Student: The target is the ribosome hibernation promoting factor from Verrucomicrobiota.

Target sequence: MKLILSTHNVTLTKAIEEHIVAKIEKLEHFDQRVVDARVTLEHDHTRVPEKQFSCSMRLGVRGPDLFAKDIESDLYAAIDAVTKKIEQQIRKRHNKFKTTKHKVASKLKTARRAKDASEE

Starting minibinder sequence: NPAEEARDRRARRLARRLRRHVRRVRRGADVPGNLRAILPIVREMLAAGQFPSLRIWRIYLAGWSVLEEAGIPVNV

The two are predicted to dock like this:
Amino acid sequence: MKLILSTHNVTLTKAIEEHIVAKIEKLEHFDQRVVDARVTLEHDHTRVPEKQFSCSMRLGVRGPDLFAKDIESDLYAAIDAVTKKIEQQIRKRHNKFKTTKHKVASKLKTARRAKDASEE
Amino acid sequence: NPAEEARDRRARRLARRLRRHVRRVRRGADVPGNLRAILPIVREMLAAGQFPSLRIWRIYLAGWSVLEEAGIPVNV
């Protein structure tokens, strides 16, 4: 998996990079099919203090990309919030895929039972 | 396009240099020296818009921490 990190008015520090890598590793653990992650960090000094830091994240996965954005008073808070939003999307897609497979299996069992009954 | 070809050649050279140092770190050969060499290579790749794998990011950041703990200046 590739990590693409872009910034606007944010000076990258080792601590910021470590935090992002740790969050992306966590997401990769939830979904081994992640191809890449694009993270954009922004600091907008013109906004109120509660809304000066933004993080957006796009995960290239099997199927449609996952995307989330969050704005907070603190950069780490924005990264954490976006990570949680992406985690929720991964879990939702996983449950949707699992439910679809179950529905197909259930339909096949029902059709088989109906066939067996008619042959009786 | 000569400019695109030059960028591609540079990107390939950086990737080869990086792989050489990463391989040596994995074998335990001169780990501090090779970690020190990896940092500026990754920095140059990032500056050129050449983004490495997550594994390389981990080695880069772990190497940065090791060098700082040893009191070795991180030059990029």

Tutor: All structures and outcomes here are computed predictions rather than measurements, so real binding may differ.

Student: What does the first round, L14->R + P32->E + F51->M, do to the binder?

Tutor: Predicted binding is about unchanged, so the starting design remains our reference, the best so far. Binder positions 14 and 32, in helices 1 and 2, have no lasting target contact before or after. In the loop, F51 rests against target K2, I4 and L5, while the flexible methionine keeps K2 and I4 and trades L5 for L3 and D36, perhaps an even exchange.

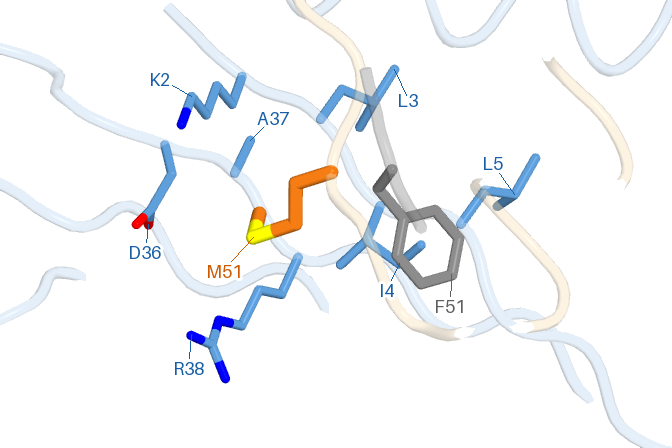
F51->M, with the old side chain gray, the new one orange and target residues, including K2, L3, I4, L5 and D36, blue. Only one of the repeated predictions is pictured each time, with dashes for its possible hydrogen bonds; only those that persist from model to model count as bonds in the text.

Student: What about G49->L + F51->L + P73->D, all in loops?

Tutor: Together they are predicted to strengthen binding, and this becomes the reference. L49 now grazes target L5 and L12, L51 gives up the phenylalanine's packing for a light touch on target L3, and position 73 stays out of contact. Binder Q50, Y60 and W64 gain packing on target I4, E17 and T13, respectively. The binder may settle in better, but no single edit can take the credit.

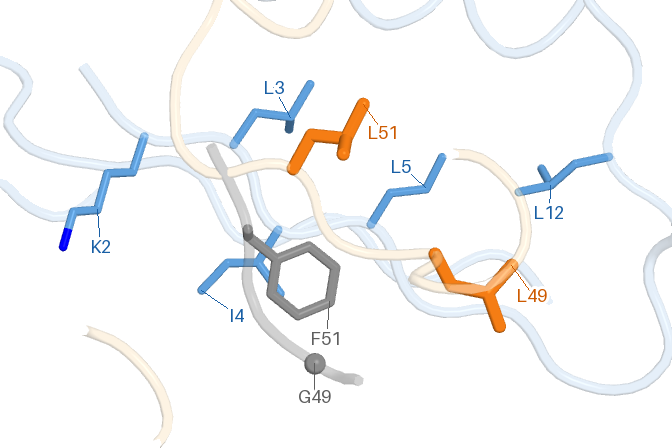
F51->L + G49->L beside target K2, L3, I4, L5 and L12.

Student: And A47->E, in helix 2?

Tutor: It is predicted to destabilize the complex and is dropped. Neither side chain holds a target contact, yet binder Q50 and Y60 lose their packing on target I4 and E17. The effect appears indirect.

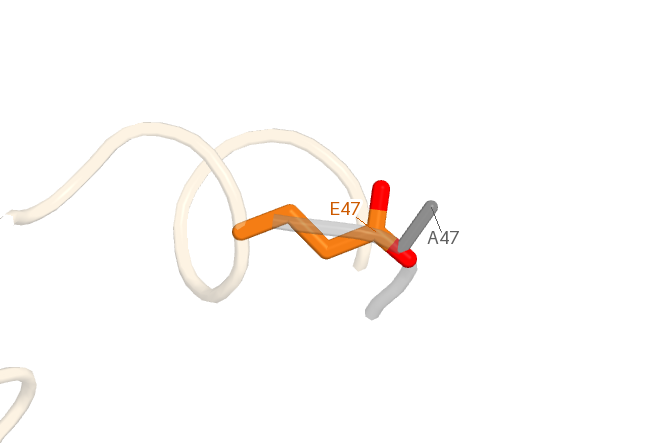
A47->E, with the old binder overlaid on the new pose and no target residue near enough to draw.

Student: How does D8->P + Q50->F + R58->E fare?

Tutor: Binding is predicted to weaken greatly, with no reliable placement of the binder. In the reference, binder D8 and R58 form salt bridges with target K2 and E25, and Q50 lies against target I4. Proline may disrupt helix 1, and glutamate at 58 may repel E25, but their effects cannot be separated here.

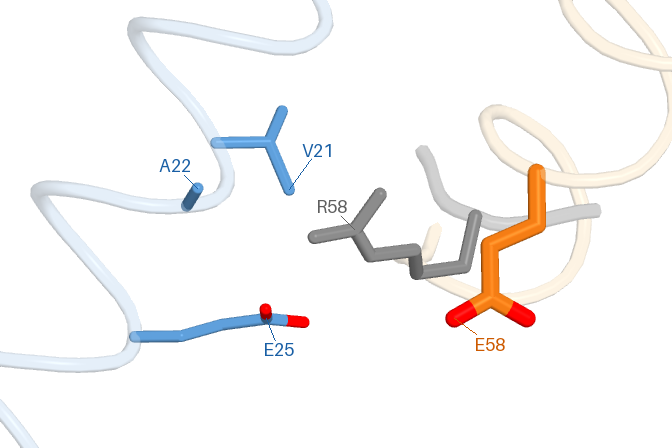
R58->E on the reference pose, near target V21, A22 and E25.

Student: What happens with W64->E, in helix 3?

Tutor: This is predicted to destabilize the complex severely. The tryptophan covers target T13 and K14, whereas the variant has no dependable bound structure. Glutamate could in principle pair with lysine, but apparently cannot replace the broad surface of the ring.

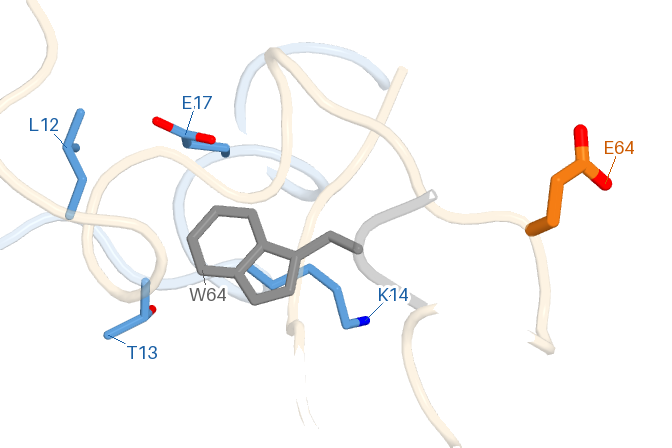
W64->E on the reference pose, with target L12, T13, K14 and E17.

Student: And R58->Y, on the same helix?

Tutor: Much weaker binding is predicted, and the binder's position becomes uncertain. R58 lies along target V21 and E25 and pairs with the latter's negative charge. Tyrosine offers bulk without a positive charge, so losing the salt bridge is a likely cause.

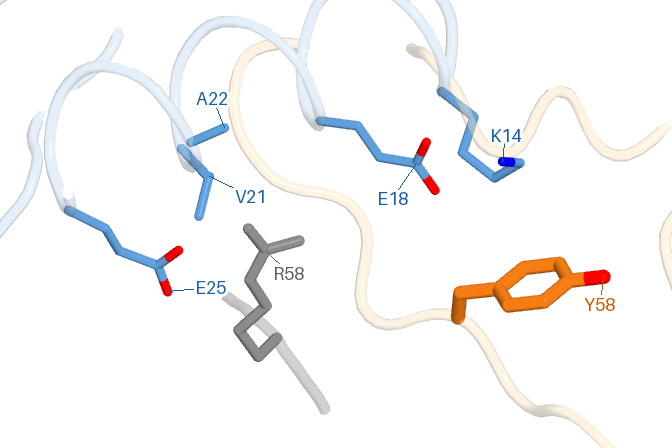
R58->Y on the reference pose, near target E18, V21 and E25.

Student: What does L61->N do, one turn further along?

Tutor: It is predicted to weaken binding sharply, leaving no trustworthy arrangement. L61 sits among target E17, E18 and V21. Even glutamates have nonpolar stems that leucine can lean on, and a polar asparagine probably suits that surface poorly.

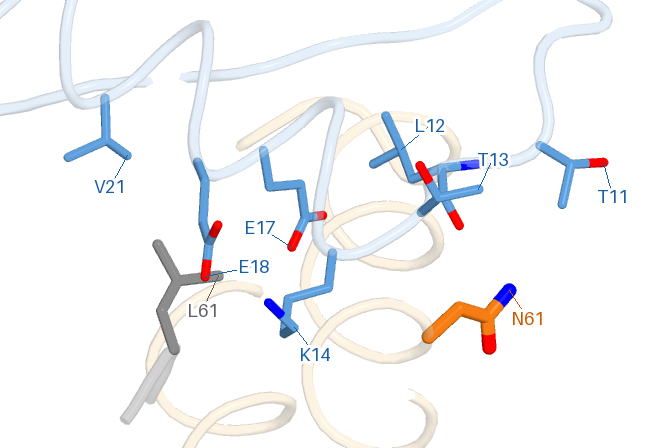
L61->N on the reference pose, with target K14, E17, E18 and V21.

Student: How about Y60->F + L61->R + S65->A?

Tutor: The complex is predicted to be far less stable, and its geometry is unresolved. Phenylalanine lacks the hydroxyl with which Y60 can hydrogen bond to target E17, arginine puts a charge into the leucine's packing site, and alanine replaces a serine that only brushes target K14 and E18. Any of these helix 3 edits could contribute.

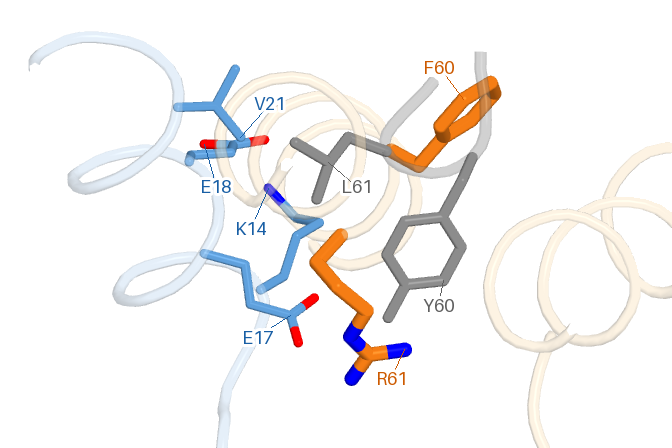
L61->R + Y60->F on the reference pose, facing target K14, E17, E18 and V21.

Student: What comes of N1->H, at the binder's N terminus?

Tutor: It is predicted to strengthen binding greatly, and joins the three loop edits in a new reference. Position 1 has no persistent target contact either way. Elsewhere, binder E4 gains a salt bridge with target K2, and binder L49 gains packing and a backbone hydrogen bond with target L5, while binder W57 loses its packing on target E17. The contacts do not explain how histidine brings this about.

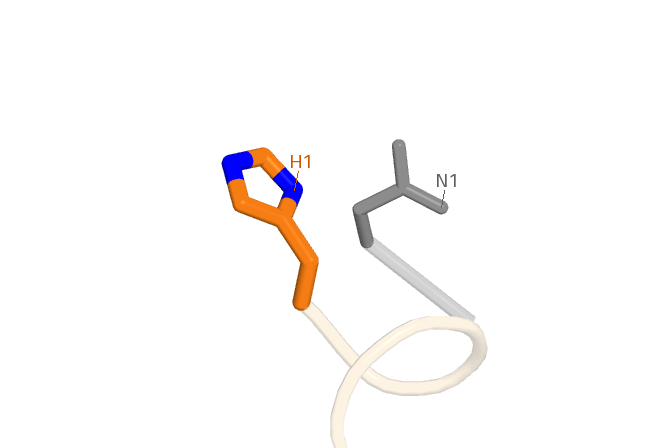
N1->H, with no target residue close enough to draw.

Student: And Q50->M + P52->W + L61->K?

Tutor: That combination is predicted to destabilize the complex greatly, with no clear binding mode. In the reference loop, Q50 rests on target K2 and I4, and P52 skims target M1 and K2. Replacing L61 again disturbs its site at target E17, E18 and V21, though swapping a rigid proline for bulky tryptophan could also matter.

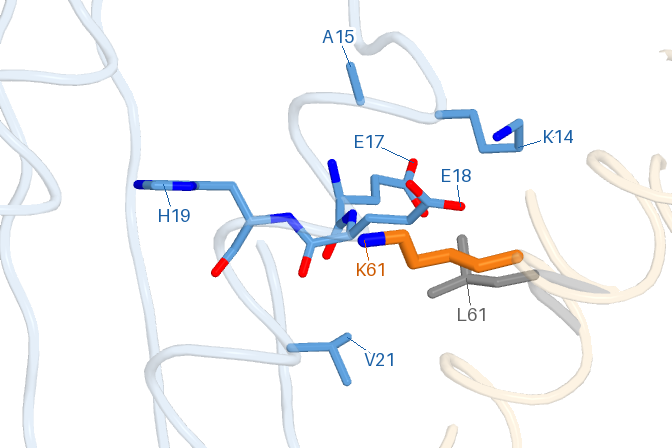
L61->K on the reference pose, near target K14, E17, E18 and V21.

Student: What about L51->Y, in the loop?

Tutor: Predicted binding weakens a great deal. The backbone of L51 hydrogen bonds to that of target L3, in a strand. Tyrosine packs against target K2 and I4 but loses this bond, and binder W64 loses a contact with target E17. Accommodating the ring may pull the loop out of alignment with the strand.

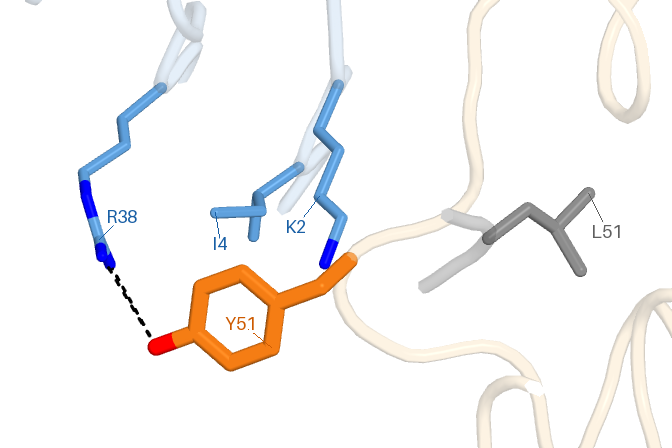
L51->Y with target K2, I4 and R38, the old binder overlaid on the new pose.

Student: How does R58->K compare?

Tutor: The predicted stability of the complex is essentially the same, and the reference keeps arginine. Lysine preserves the salt bridge with target E25, although packing on target V21 goes, as does binder W64's contact with target E17. Set beside the tyrosine result, this suggests that positive charge matters most here.

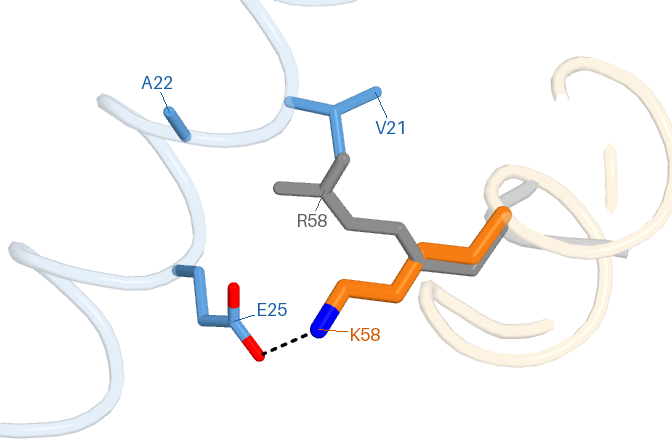
R58->K beside target V21, A22 and E25.

Student: And L51->K?

Tutor: This edit is predicted to weaken binding. The backbone bond to target L3 survives, but binder L49 no longer nestles against target L5 and L12, and binder W64 loses target E17. Leucine at 51 may help shape the loop so that its neighbors can pack.

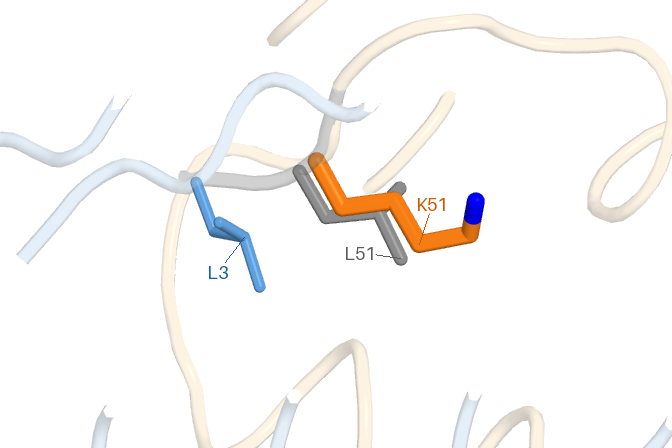
L51->K next to target L3.

Student: What follows from Q50->R + L51->V + Y60->E?

Tutor: A large destabilization is predicted, and the binder cannot be placed with confidence. Arginine brings positive charge where Q50 meets target K2, while glutamate replaces Y60's hydrogen bond to target E17 with possible repulsion. Valine, branched close to the backbone, might also strain the pairing with target L3. Their separate shares are unknown.

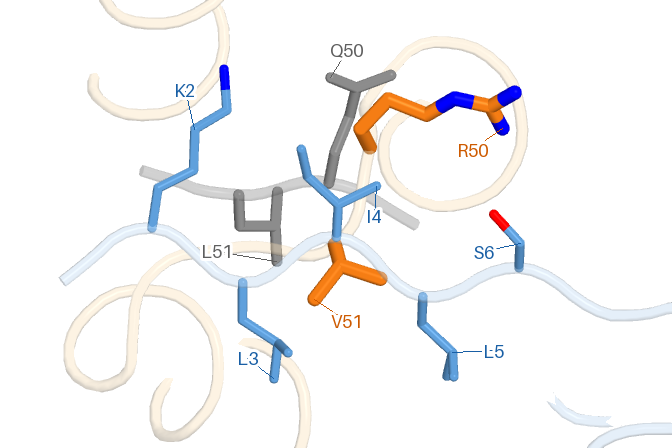
L51->V + Q50->R on the reference pose, along target K2 through S6.

Student: What does L49->G do?

Tutor: Restoring the starting glycine is predicted to weaken binding severely, with no convincing bound arrangement. L49 both hydrogen bonds to the backbone of target L5 and packs against target L5 and L12. Glycine could still make that bond, but its flexibility and missing side chain probably leave the loop unanchored.

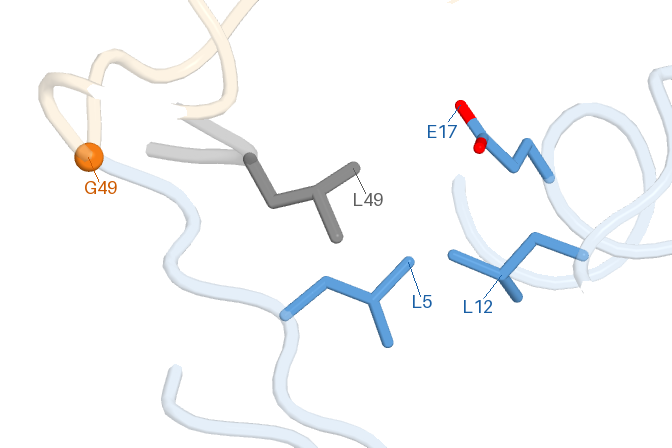
L49->G on the reference pose, with target L5, L12 and E17.

Student: And D8->G + R58->Q + E68->K?

Tutor: These edits are predicted to destabilize the complex heavily, leaving its structure uncertain. They remove the charges that pair with target K2, E25 and K14, respectively, and the new lysine in helix 3 may repel K14. That fits a need for complementary charges without showing which pair matters most.

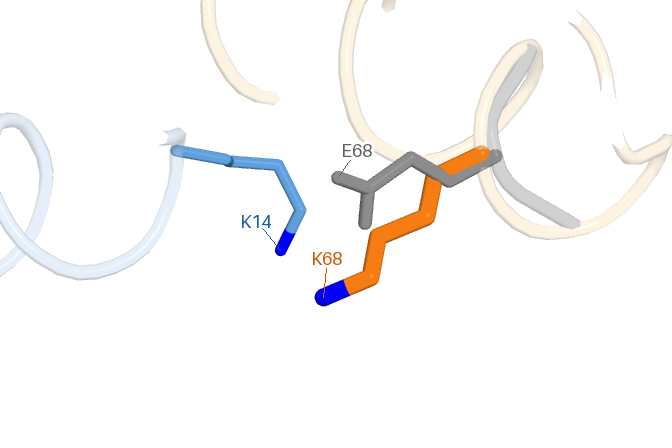
E68->K on the reference pose, opposite target K14.

Student: How about L54->A, early in helix 3?

Tutor: Binding is predicted to be far weaker, and no reliable pose emerges. L54 reaches target L3, I24 and E25, spanning a strand and a helix. Alanine is also nonpolar, but probably too short to fill the space between them.

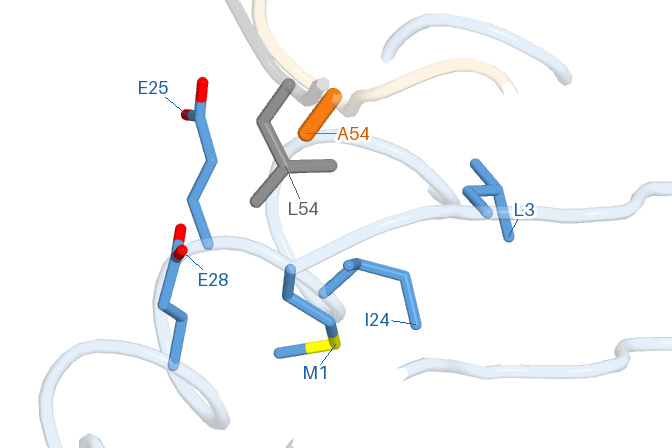
L54->A among target M1, L3, I24, E25 and E28.

Student: What happens with D8->A, in helix 1?

Tutor: It is predicted to destabilize the complex greatly, again without a dependable placement. Alanine cannot form the aspartate's salt bridge with target K2. Since alanine generally suits helices, the lost charge is a likelier explanation than a broken helix.

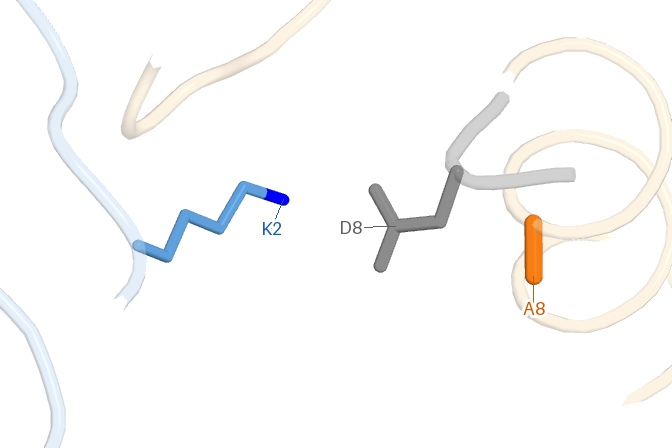
D8->A on the reference pose, beside target K2.

Student: And L49->I?

Tutor: Weaker binding is predicted, so leucine stays. Isoleucine keeps the backbone bond and packing with target L5 but no longer reaches target L12, and binder W64 loses target E17. The two side chains are the same size, so the position of the branch seems to matter.

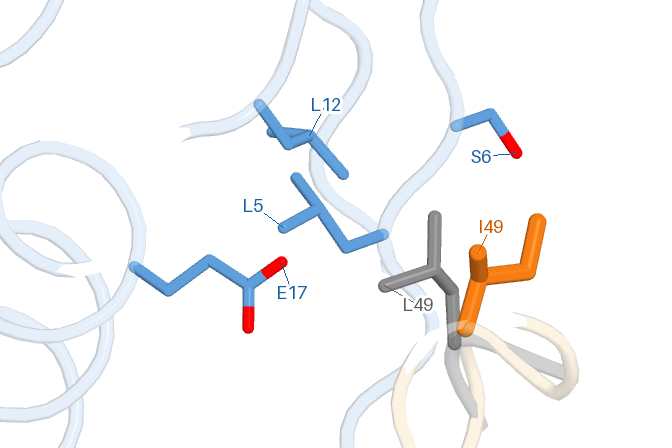
L49->I with target L5, S6, L12 and E17.

Student: Which design is best overall?

Tutor: The one carrying N1->H + G49->L + F51->L + P73->D. It is predicted to bind far more strongly than the start, with a confidently modelled interface.

Its sequence is: HPAEEARDRRARRLARRLRRHVRRVRRGADVPGNLRAILPIVREMLAALQLPSLRIWRIYLAGWSVLEEAGIDVNV

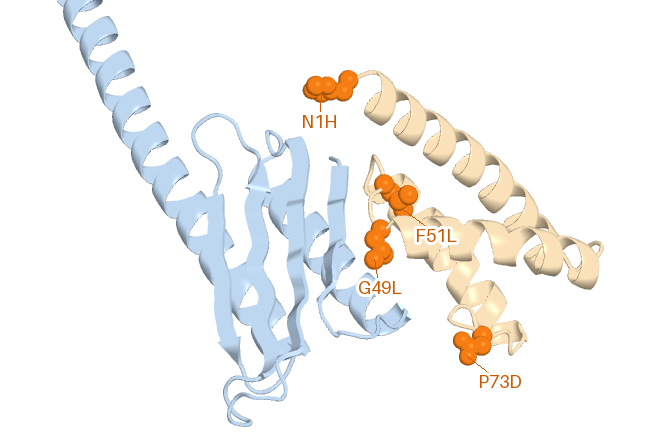
The whole final complex, with the target pale blue, the binder pale orange and side chains that differ from the start as orange spheres.

Student: What does this target want from a binder?

Tutor: The predictions favor a loop that pairs with the target's strand, with backbone bonds from binder 49 to target L5 and from binder 51 to target L3. Leucine is favored at both, with Q50 between them lying on target K2 and I4. Histidine is favored at binder position 1, for unclear reasons.

Along helix 3, they favor substantial nonpolar and aromatic side chains: L54 against target L3 and I24, L61 against target E17, E18 and V21, and W64 over target T13 and K14. Binder W57 packs and hydrogen bonds at target L3, as Y60 does at target E17, though neither is edited alone.

Around this core, they favor opposite charges: acidic E4 and D8 facing target K2, arginine or lysine at 58 facing target E25, and acidic E68 facing target K14, with single edits supporting only 8 and 58. They argue against removing those charges, shrinking 49 or 54, placing tyrosine or lysine at 51, adding glutamate at 47, or trading the packing at 61 and 64 for polar side chains, even where the nearby target residues are charged.